# Side-chain swaps in a minibinder against a bacterial HAD family hydrolase

The target is a bacterial HAD family hydrolase.

Target sequence: MDRLSALPSTLCFDLGSTIWDDRPALELQWGFLVEILASYGIDTSLEQIREMANEVIRSFAPTLTRVIVWQMTGRDEGKYRSIIREMVERMLPILDDPDQFRRLNPLLPGAHETLAELAGRHRLAVISNNFASADRWMEYHGIYDYFEHISMSGAHRLHKPDPRLFIVTLEALGVEAADAAMIGDRLDNDIWPANRLGMTTVRILQGHYAVQQSRYHVDEPDACIDSLPELLQLGRR

Starting binder: METLIEKLERIQREAFGDEELAKEFFKEVLEYVKENKDSFSEEDKELAKDMVYEQLADIIEAFIVDKELVNIMVEVYKILS

The two are predicted to dock like this:
């Protein structure tokens, strides 16, 4: 439940499942996985893949789709490697489509309008486990200019949940952790490290990681929201 | 001199996530495999192909990827095939 009466002056955001919807891209890959697994005699469905994904996510496993493939092949290394190769081959032609990112990673509803309003009242930053070039896709979505600073893990060679990615971001902004918030979907990558540093934490219940459940007080967020527009209500009296 | 496998391991360790650096390293790998493909054992070629595809799988899952990097990696894979 929401424990906040106001947001601090600086807001740091994750990207996937926080600002844009990465479910269509992931579920496209899972659709190919269903077909590929069938060719190995493993009968499944997209719904069953989603259920296994929930179990993997609740276990805080280090990866999602790779763990699903590993488990569904019965930990058979040869099948695992062949299936990963086949998934890559199915995806390569899709990457040639210049518009694929927009179709497969659209902005979450209300994201653009919410960021525009927040930028008028707060300093905005990104903290994302992503490739160094991901800011190109922020430009593509028309949201790049709202952010004063962008910390991509690939550019820093630091990855969430390592708190050093958060620290370098706060230092670049010249703000104390107590004057900043982290908004993200994952308890392990976003909430836990920000809590450790004394940042305000807001969990957004979007995407596949919404099924994660807090196991200890150290990964409990200060507030939970279902959508970005709800951030505007936290700052209103 | 680094073997093919050692070159690929170094990329994963030092350049993964940094597309510009990864492109530099994979361009070197591409030249290396073009010049030496007939001298690799089948075992090394299969292992290298698996390593390239593991790295491609990580990149593709994100959908946020430099097309030049992906094309270089696919070309390395094709030469080793």
């Amino acid at each position: 439940m929401d424990r906040l009466s106001a947001l601090p002056s600086t807001l740091c955001f994750d990207l996937g499942s926080t600002i844009w919807d990465d479910r269509p891209a992931l579920e496209l890959q899972w659709g190919f996985l269903v077909e590929i697994l069938a060719s190995y005699g493993i009968d499944t469905s997209l719904e069953q893949i989603r259920e296994m994904a929930n179990e993997v996510i609740r276990s805080f496993a280090p990866t999602l789709t790779r763990v699903i493939v590993w488990q569904m092949t019965g930990r058979d290394e040869g099948k695992y490697r062949s299936i990963i190769r086949e998934m890559v081959e199915r995806m390569l032609p899709i990457l040639d489509d210049p518009d694929q990112f927009r179709r497969l990673n659209p902005l979450l509803p209300g994201a653009h309008e919410t960021l525009a309003e927040l930028a008028g009242r707060h300093r905005l930053a990104v903290i994302s486990n992503n490739f160094a070039s991901a800011d190109r896709w922020m430009e593509y979505h028309g949201i790049y200019d709202y952010f004063e600073h962008i910390s991509m893990s690939g550019a820093h060679r630091l990855h969430k949940p390592d708190p050093r990615l958060f620290i370098v971001t706060l230092e670049a902004l010249g703000v104390e952790a107590a004057d900043a918030a982290m908004i993200g979907d994952r308890l392990d990558n976003d909430i836990w490290p920000a809590n450790r540093l004394g940042m305000t934490t807001v969990r957004i219940l979007q995407g596949h990681y919404a099924v994660q459940q807090s196991r200890y007080h150290v990964d409990e967020p200060d507030a939970c929201i279902d959508s970005l527009p709800e951030l505007l209500q936290l700052g209103r009296r | 001199m680094e073997t093919l496998i050692e070159k690929l391991e170094r990329i994963q360790r030092e350049a993964f996530g940094d597309e510009e650096l990864a492109k530099e390293f994979f361009k070197e790998v591409l030249e290396y495999v073009k010049e030496n493909k007939d001298s690799f054992s089948e075992e090394d070629k299969e292992l290298a192909k698996d390593m390239v595809y593991e790295q491609l799988a990580d990149i593709i899952e994100a959908f946020i990827v430099d097309k030049e990097l992906v094309n270089i990696m696919v070309e390395v894979y094709k030469i080793l095939s």

All structures and binding effects described here are computed predictions, and none has been measured.

## 1. Glu19Leu

Binder Glu19, in helix 2, rests against target Phe131 and Ser133, hydrogen bonding to Ser133 and to the backbone of Ala132 and Ser133. With leucine here, the predicted effect is strongly negative. No reliable binding pose emerges, probably because a hydrocarbon side chain cannot replace those hydrogen bonds.

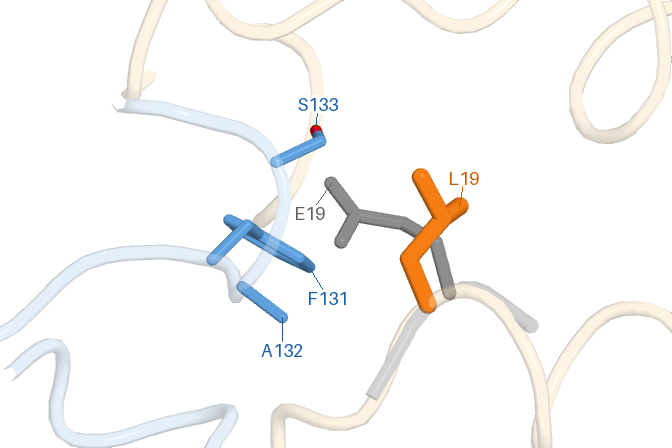
Glu19Leu overlaid on the parent's pose, with the old side chain gray, the new one orange, and target Phe131, Ala132 and Ser133 blue. Each close-up shows one of several predicted models, with close polar atoms joined by dashes; the description keeps to bonds found in a majority of the models.

## 2. Glu61Ile

In helix 3, binder Glu61 only grazes target Gln29 and Thr65. The isoleucine variant ranks level with the parent, which is kept. Ile61 lies against target Gln29 and forms a backbone hydrogen bond with it, but these contacts appear to add little.

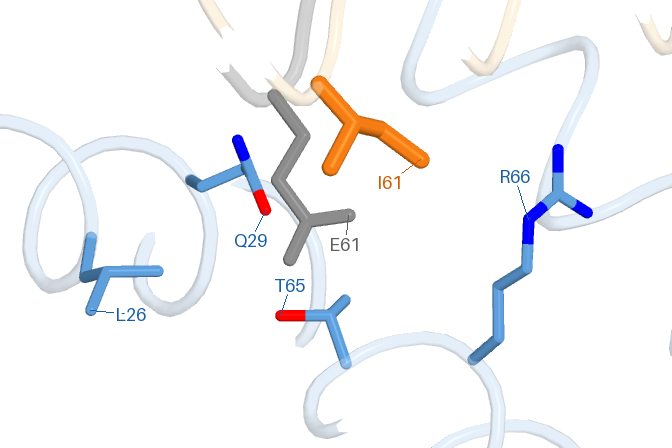
Glu61Ile with target Leu26, Gln29, Thr65 and Arg66.

## 3. Glu54His

Binder Glu54, in helix 3, holds target Arg66 through a salt bridge and a backbone hydrogen bond. Histidine ranks far lower and leaves the binder's placement uncertain. Shorter and mostly uncharged, it is presumably a poor partner for arginine.

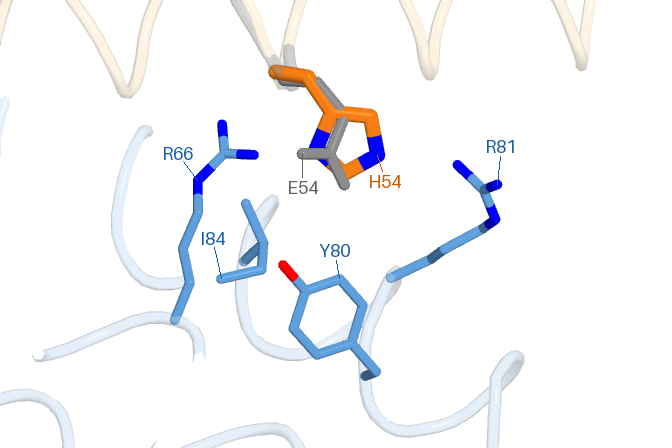
Glu54His overlaid on the parent's pose, near target Arg66, Tyr80, Arg81 and Ile84.

## 4. Tyr53Ala/Lys67Val

Binder Tyr53, in helix 3, lies across target Arg85, Val88 and Glu89, while binder Lys67, in helix 4, brushes target Asp96. Together the swaps have a neutral predicted effect and are not kept.

Ala53 retains only target Arg85, Val67 meets target Pro98, and the pose shifts. The binder's Phe16 and Gly17 let go of target Phe131 and Ala132, while its Asp18 and Glu46 reach target Arg157 and Arg85, respectively. Gains may offset losses.

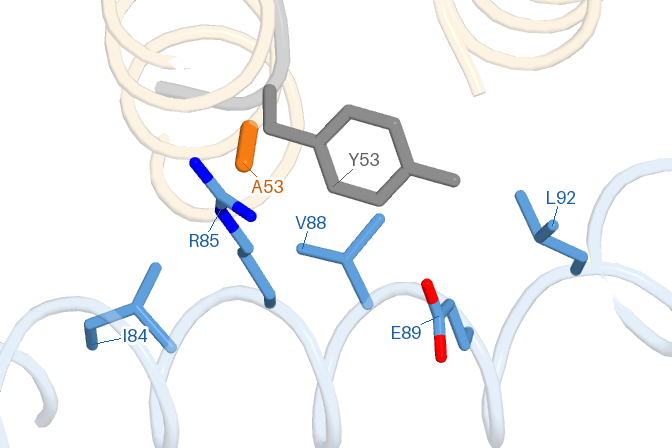
Tyr53Ala with target Arg85, Val88 and Glu89.

## 5. Glu54Lys

This swap reverses the charge of binder Glu54, the salt-bridge partner of target Arg66. The variant ranks far below the parent. It has no dependable pose, plausibly because attraction to the arginine becomes repulsion.

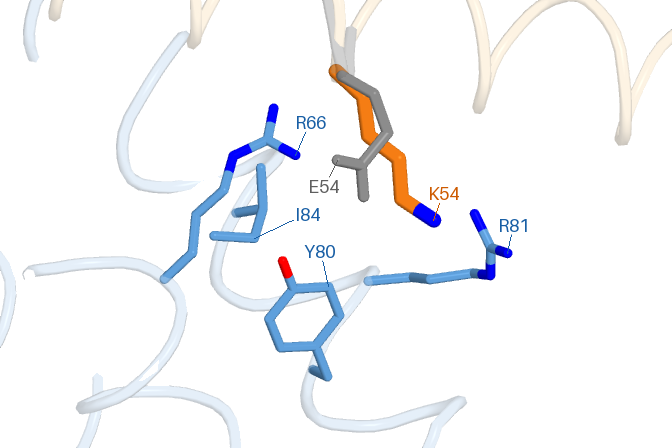
Glu54Lys overlaid on the parent's pose, near target Arg66 and Arg81.

## 6. Glu61Gln

Binder Glu61, in marginal contact with target Gln29 and Thr65, becomes its uncharged amide counterpart. The ranking hardly moves, and the parent stays. Gln61 just skims target Arg66, suggesting that this parent depends little on a charge here.

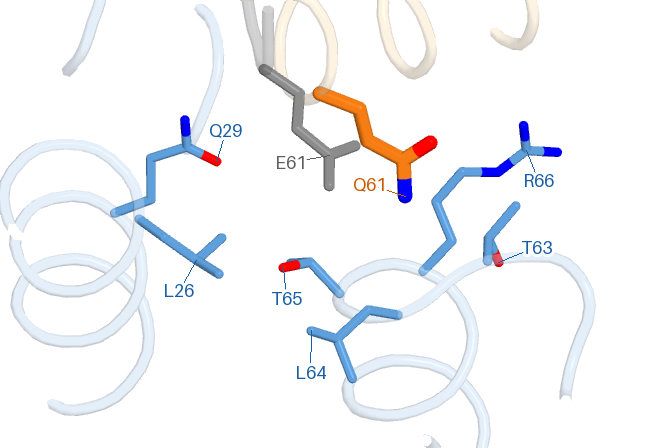
Glu61Gln with target Gln29, Thr65 and Arg66.

## 7. Arg13Lys/Glu14Lys

In binder helix 1, Arg13 grazes target Arg157 and Glu14 makes a backbone hydrogen bond with it. The predicted effect is neutral, so neither swap is kept. Lys13 has no lasting contact, and Lys14 only brushes that arginine. Elsewhere, binder Ile60 trades target Met91 and Leu95 for Gln29, Ile84 and Met87. The helix 1 hydrogen bond seems dispensable.

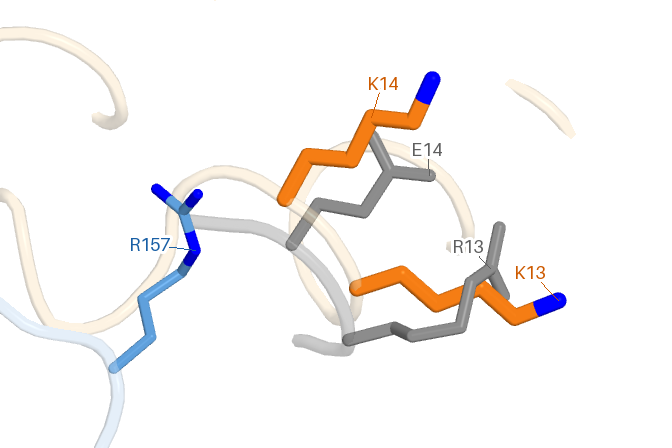
Arg13Lys/Glu14Lys with target Arg157.

## 8. Tyr53Arg

Arginine replaces the binder tyrosine that covers target Arg85, Val88 and Glu89. A large negative effect is predicted, with no convincing pose. Since alanine is tolerated here alongside Lys67Val, losing the ring is a less likely cause than placing a long, positive side chain beside target Arg85.

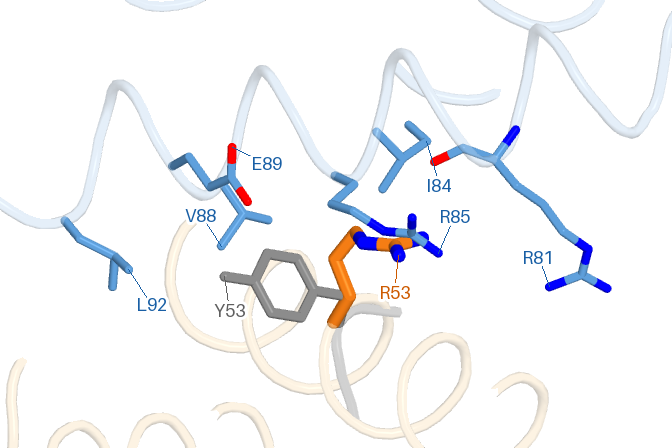
Tyr53Arg overlaid on the parent's pose, near target Arg85, Val88 and Glu89.

## 9. Glu54Tyr

Binder Glu54, paired with target Arg66, now gives way to an aromatic ring. This variant ranks lower, and its pose is uncertain. Histidine, lysine and tyrosine all remove the carboxylate, which points to the lost salt bridge as their shared problem.

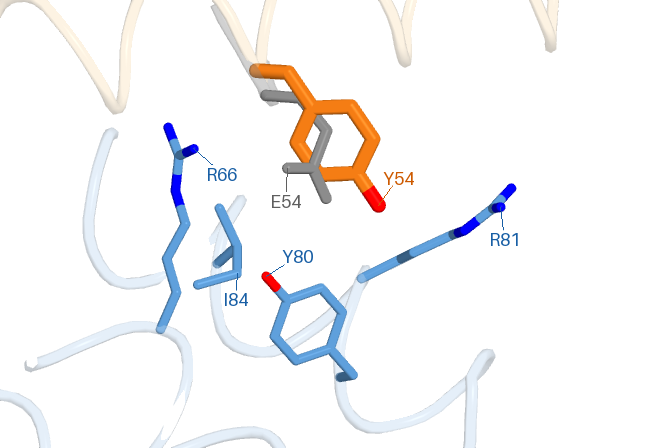
Glu54Tyr with target Arg66, Tyr80, Arg81 and Ile84.

## 10. Ile60Val

Binder Ile60, in helix 3, sits on a hydrophobic patch formed by target Val88, Met91 and Leu95. Trimming it to valine has a positive predicted effect, and the variant becomes the parent.

Val60 touches the same residues. Binder Tyr53 gains a hydrogen bond to target Glu89, while binder Leu56 loses target Val88. The smaller side chain may let the helix settle better, though the contacts offer no clear explanation.

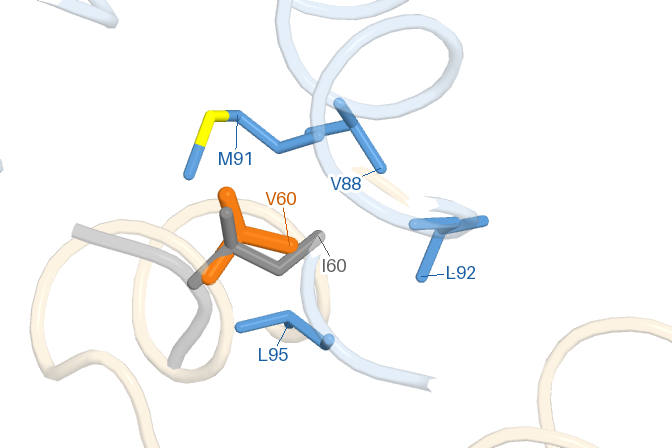
Ile60Val with target Val88, Met91, Leu92 and Leu95.

## 11. Ala57Phe

From helix 3, binder Ala57 scarcely reaches target Arg66, Ile84 and Val88. Phenylalanine ranks higher and is carried forward with Val60.

The ring fits against target Thr65, Arg66, Ile84, Met87 and Val88, and binder Leu56 regains target Val88. It probably fills space that alanine leaves open, burying nonpolar surface beside the salt bridges to target Arg66.

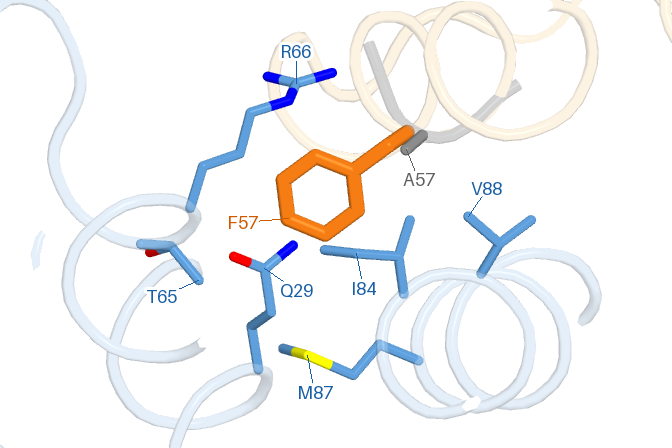
Ala57Phe with target Thr65, Arg66, Ile84, Met87 and Val88.

## 12. Glu19Pro/Asp50Ser

In this parent, binder Glu19 touches target Phe131 and hydrogen bonds to Ser133, while binder Asp50, in helix 3, forms a salt bridge with target Arg81. The pair of swaps ranks far lower and yields no trustworthy pose. Both remove an interacting acid, and proline may also disturb helix 2, but their contributions cannot be separated.

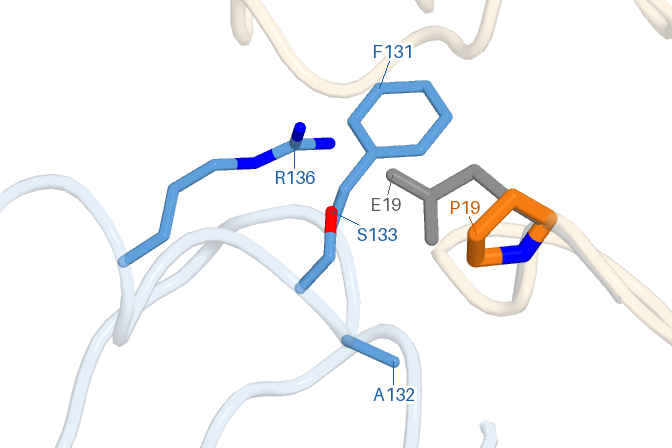
Glu19Pro overlaid on the parent's pose, near target Phe131, Ala132 and Ser133.

## 13. Asn71Asp

Binder Asn71, in helix 4, has no persistent target contact. Aspartate leaves the ranking essentially unchanged and is not adopted. It finds no partner either, and binder Lys67 loses its contact with target Asp96 at no apparent cost.

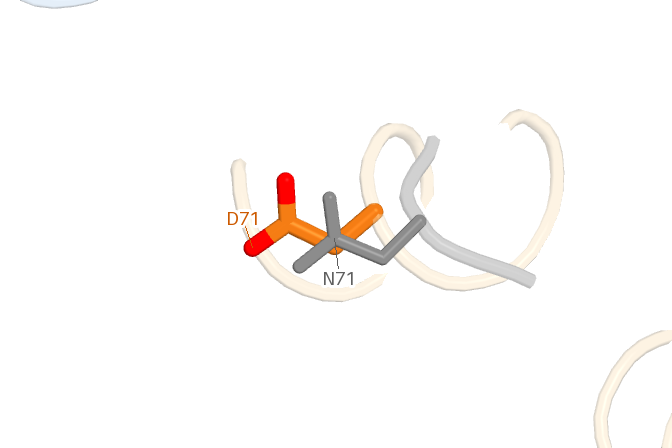
Asn71Asp, with no target residue close enough to draw.

## 14. Glu42Lys

Binder Glu42 belongs to helix 3 but does not steadily engage the target. Reversing its charge is predicted to be neutral, and the parent stays. Lys42 is equally unengaged, which likely explains the tolerance.

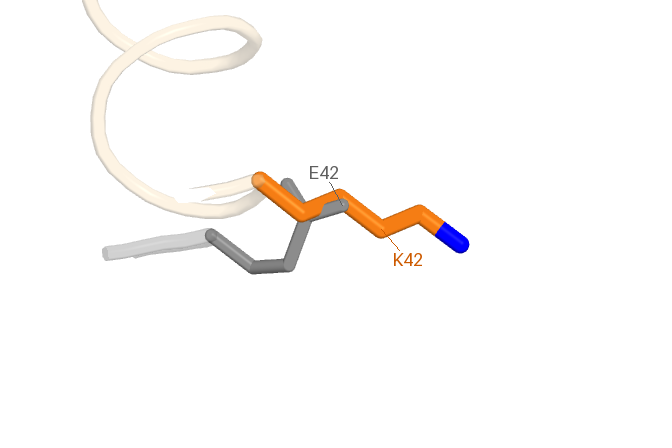
Glu42Lys, with no target residue near enough to show.

## 15. Leu21Gln

In helix 2, binder Leu21 lightly touches target Arg157. The glutamine variant ranks alongside the parent and is set aside. Gln21 does hydrogen bond to that arginine, but the bond may only repay the cost of displacing water.

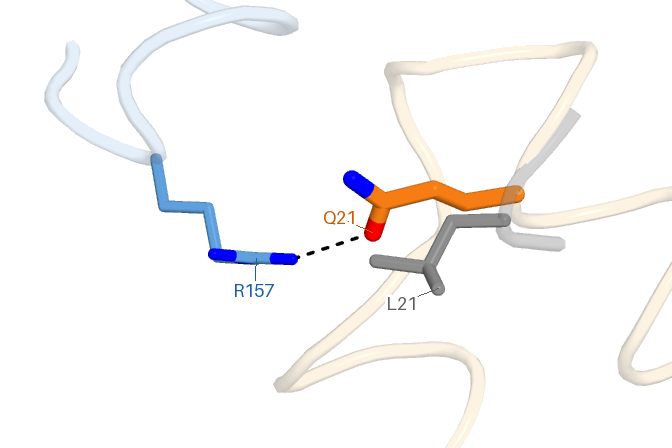
Leu21Gln with target Arg157.

## 16. Phe63Gln/Ile64Ser

Both positions lie in the binder loop after helix 3. Phe63 nestles among target Ala25, Met91, Ile94, Leu95 and Leu104, and binder Ile64 meets target Phe131 and Trp137. Little net effect is predicted, so the parent is retained.

Gln63 lies against target Leu95 and Phe101 and hydrogen bonds to Asn105, while binder Ser64 keeps target Phe131. The polar bond may compensate for reduced hydrophobic packing.

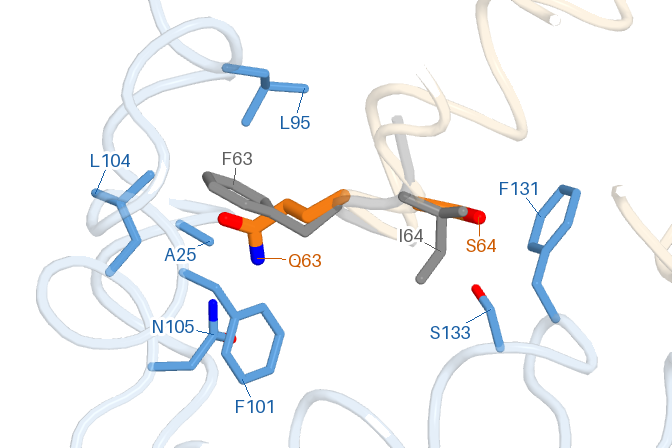
Phe63Gln/Ile64Ser with target Leu95, Phe101, Asn105 and Phe131.

## 17. Phe63Ile

Here binder Phe63 changes alone, withdrawing its ring from target Ala25, Met91, Ile94, Leu95 and Leu104. The predicted effect is strongly negative, and no pose is well supported. Isoleucine branches close to the backbone and may fit poorly, offering neither the ring's reach nor glutamine's hydrogen bond.

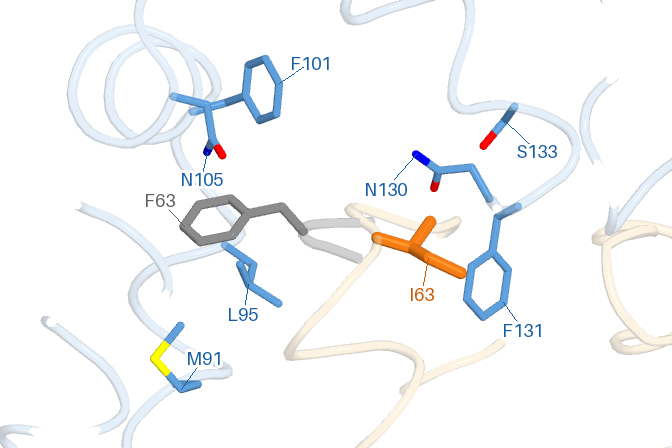
Phe63Ile overlaid on the parent's pose, near target Met91, Leu95, Phe101 and Asn105.

## 18. Glu2Leu/Tyr77Ala

Binder Glu2, near the N-terminus, has no stable target contact, whereas Tyr77, in binder helix 4, leans on target Arg85 and hydrogen bonds to it. The variant ranks higher, and both swaps are kept.

Neither new residue holds a target contact. Binder Lys49 now lies against target Arg85 despite their like charges. Removing the tyrosine might free that arginine to settle against helix 3, but the contacts do not explain the gain, and neither swap can be credited alone.

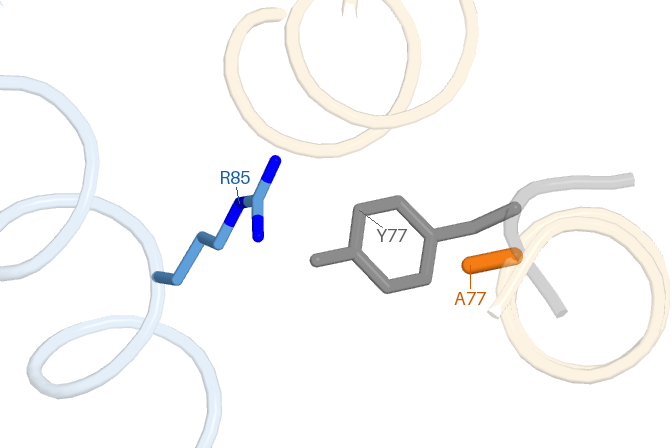
Tyr77Ala with target Arg85.

## The final design and what the target wants

The best design carries Glu2Leu/Ala57Phe/Ile60Val/Tyr77Ala and ranks far higher than the start, with a confidently predicted interface.

Final binder: MLTLIEKLERIQREAFGDEELAKEFFKEVLEYVKENKDSFSEEDKELAKDMVYEQLFDIVEAFIVDKELVNIMVEVAKILS

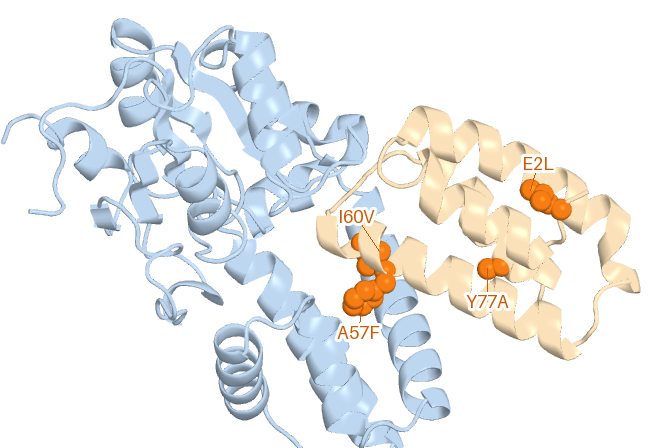
The final complex, with the target pale blue, the binder pale orange and the side chains that differ from the start as orange spheres.

The predictions favor a binder helix 3 that combines acids with well-fitted hydrophobic side chains. Binder Glu54, Asp58 and Glu61 pair with target Arg66, although position 61 tolerates losing its charge in the starting design. Binder Asp50 bridges to target Arg81 and Arg85, and binder Glu46 to the latter. Phenylalanine suits binder position 57, beside target Ile84, Met87 and Val88, while the smaller valine suits position 60, over target Met91, Leu92 and Leu95.

Outside that helix, they favor glutamate at binder position 19 for hydrogen bonding to target Ser133. Position 63 suits phenylalanine, with glutamine tolerated alongside binder Ser64.

The predictions argue against removing the acids at binder positions 19 and 54, placing arginine at 53, or treating isoleucine as a substitute for the ring at 63. Extra peripheral hydrogen bonds and the isolated charge changes away from the interface bring little predicted benefit.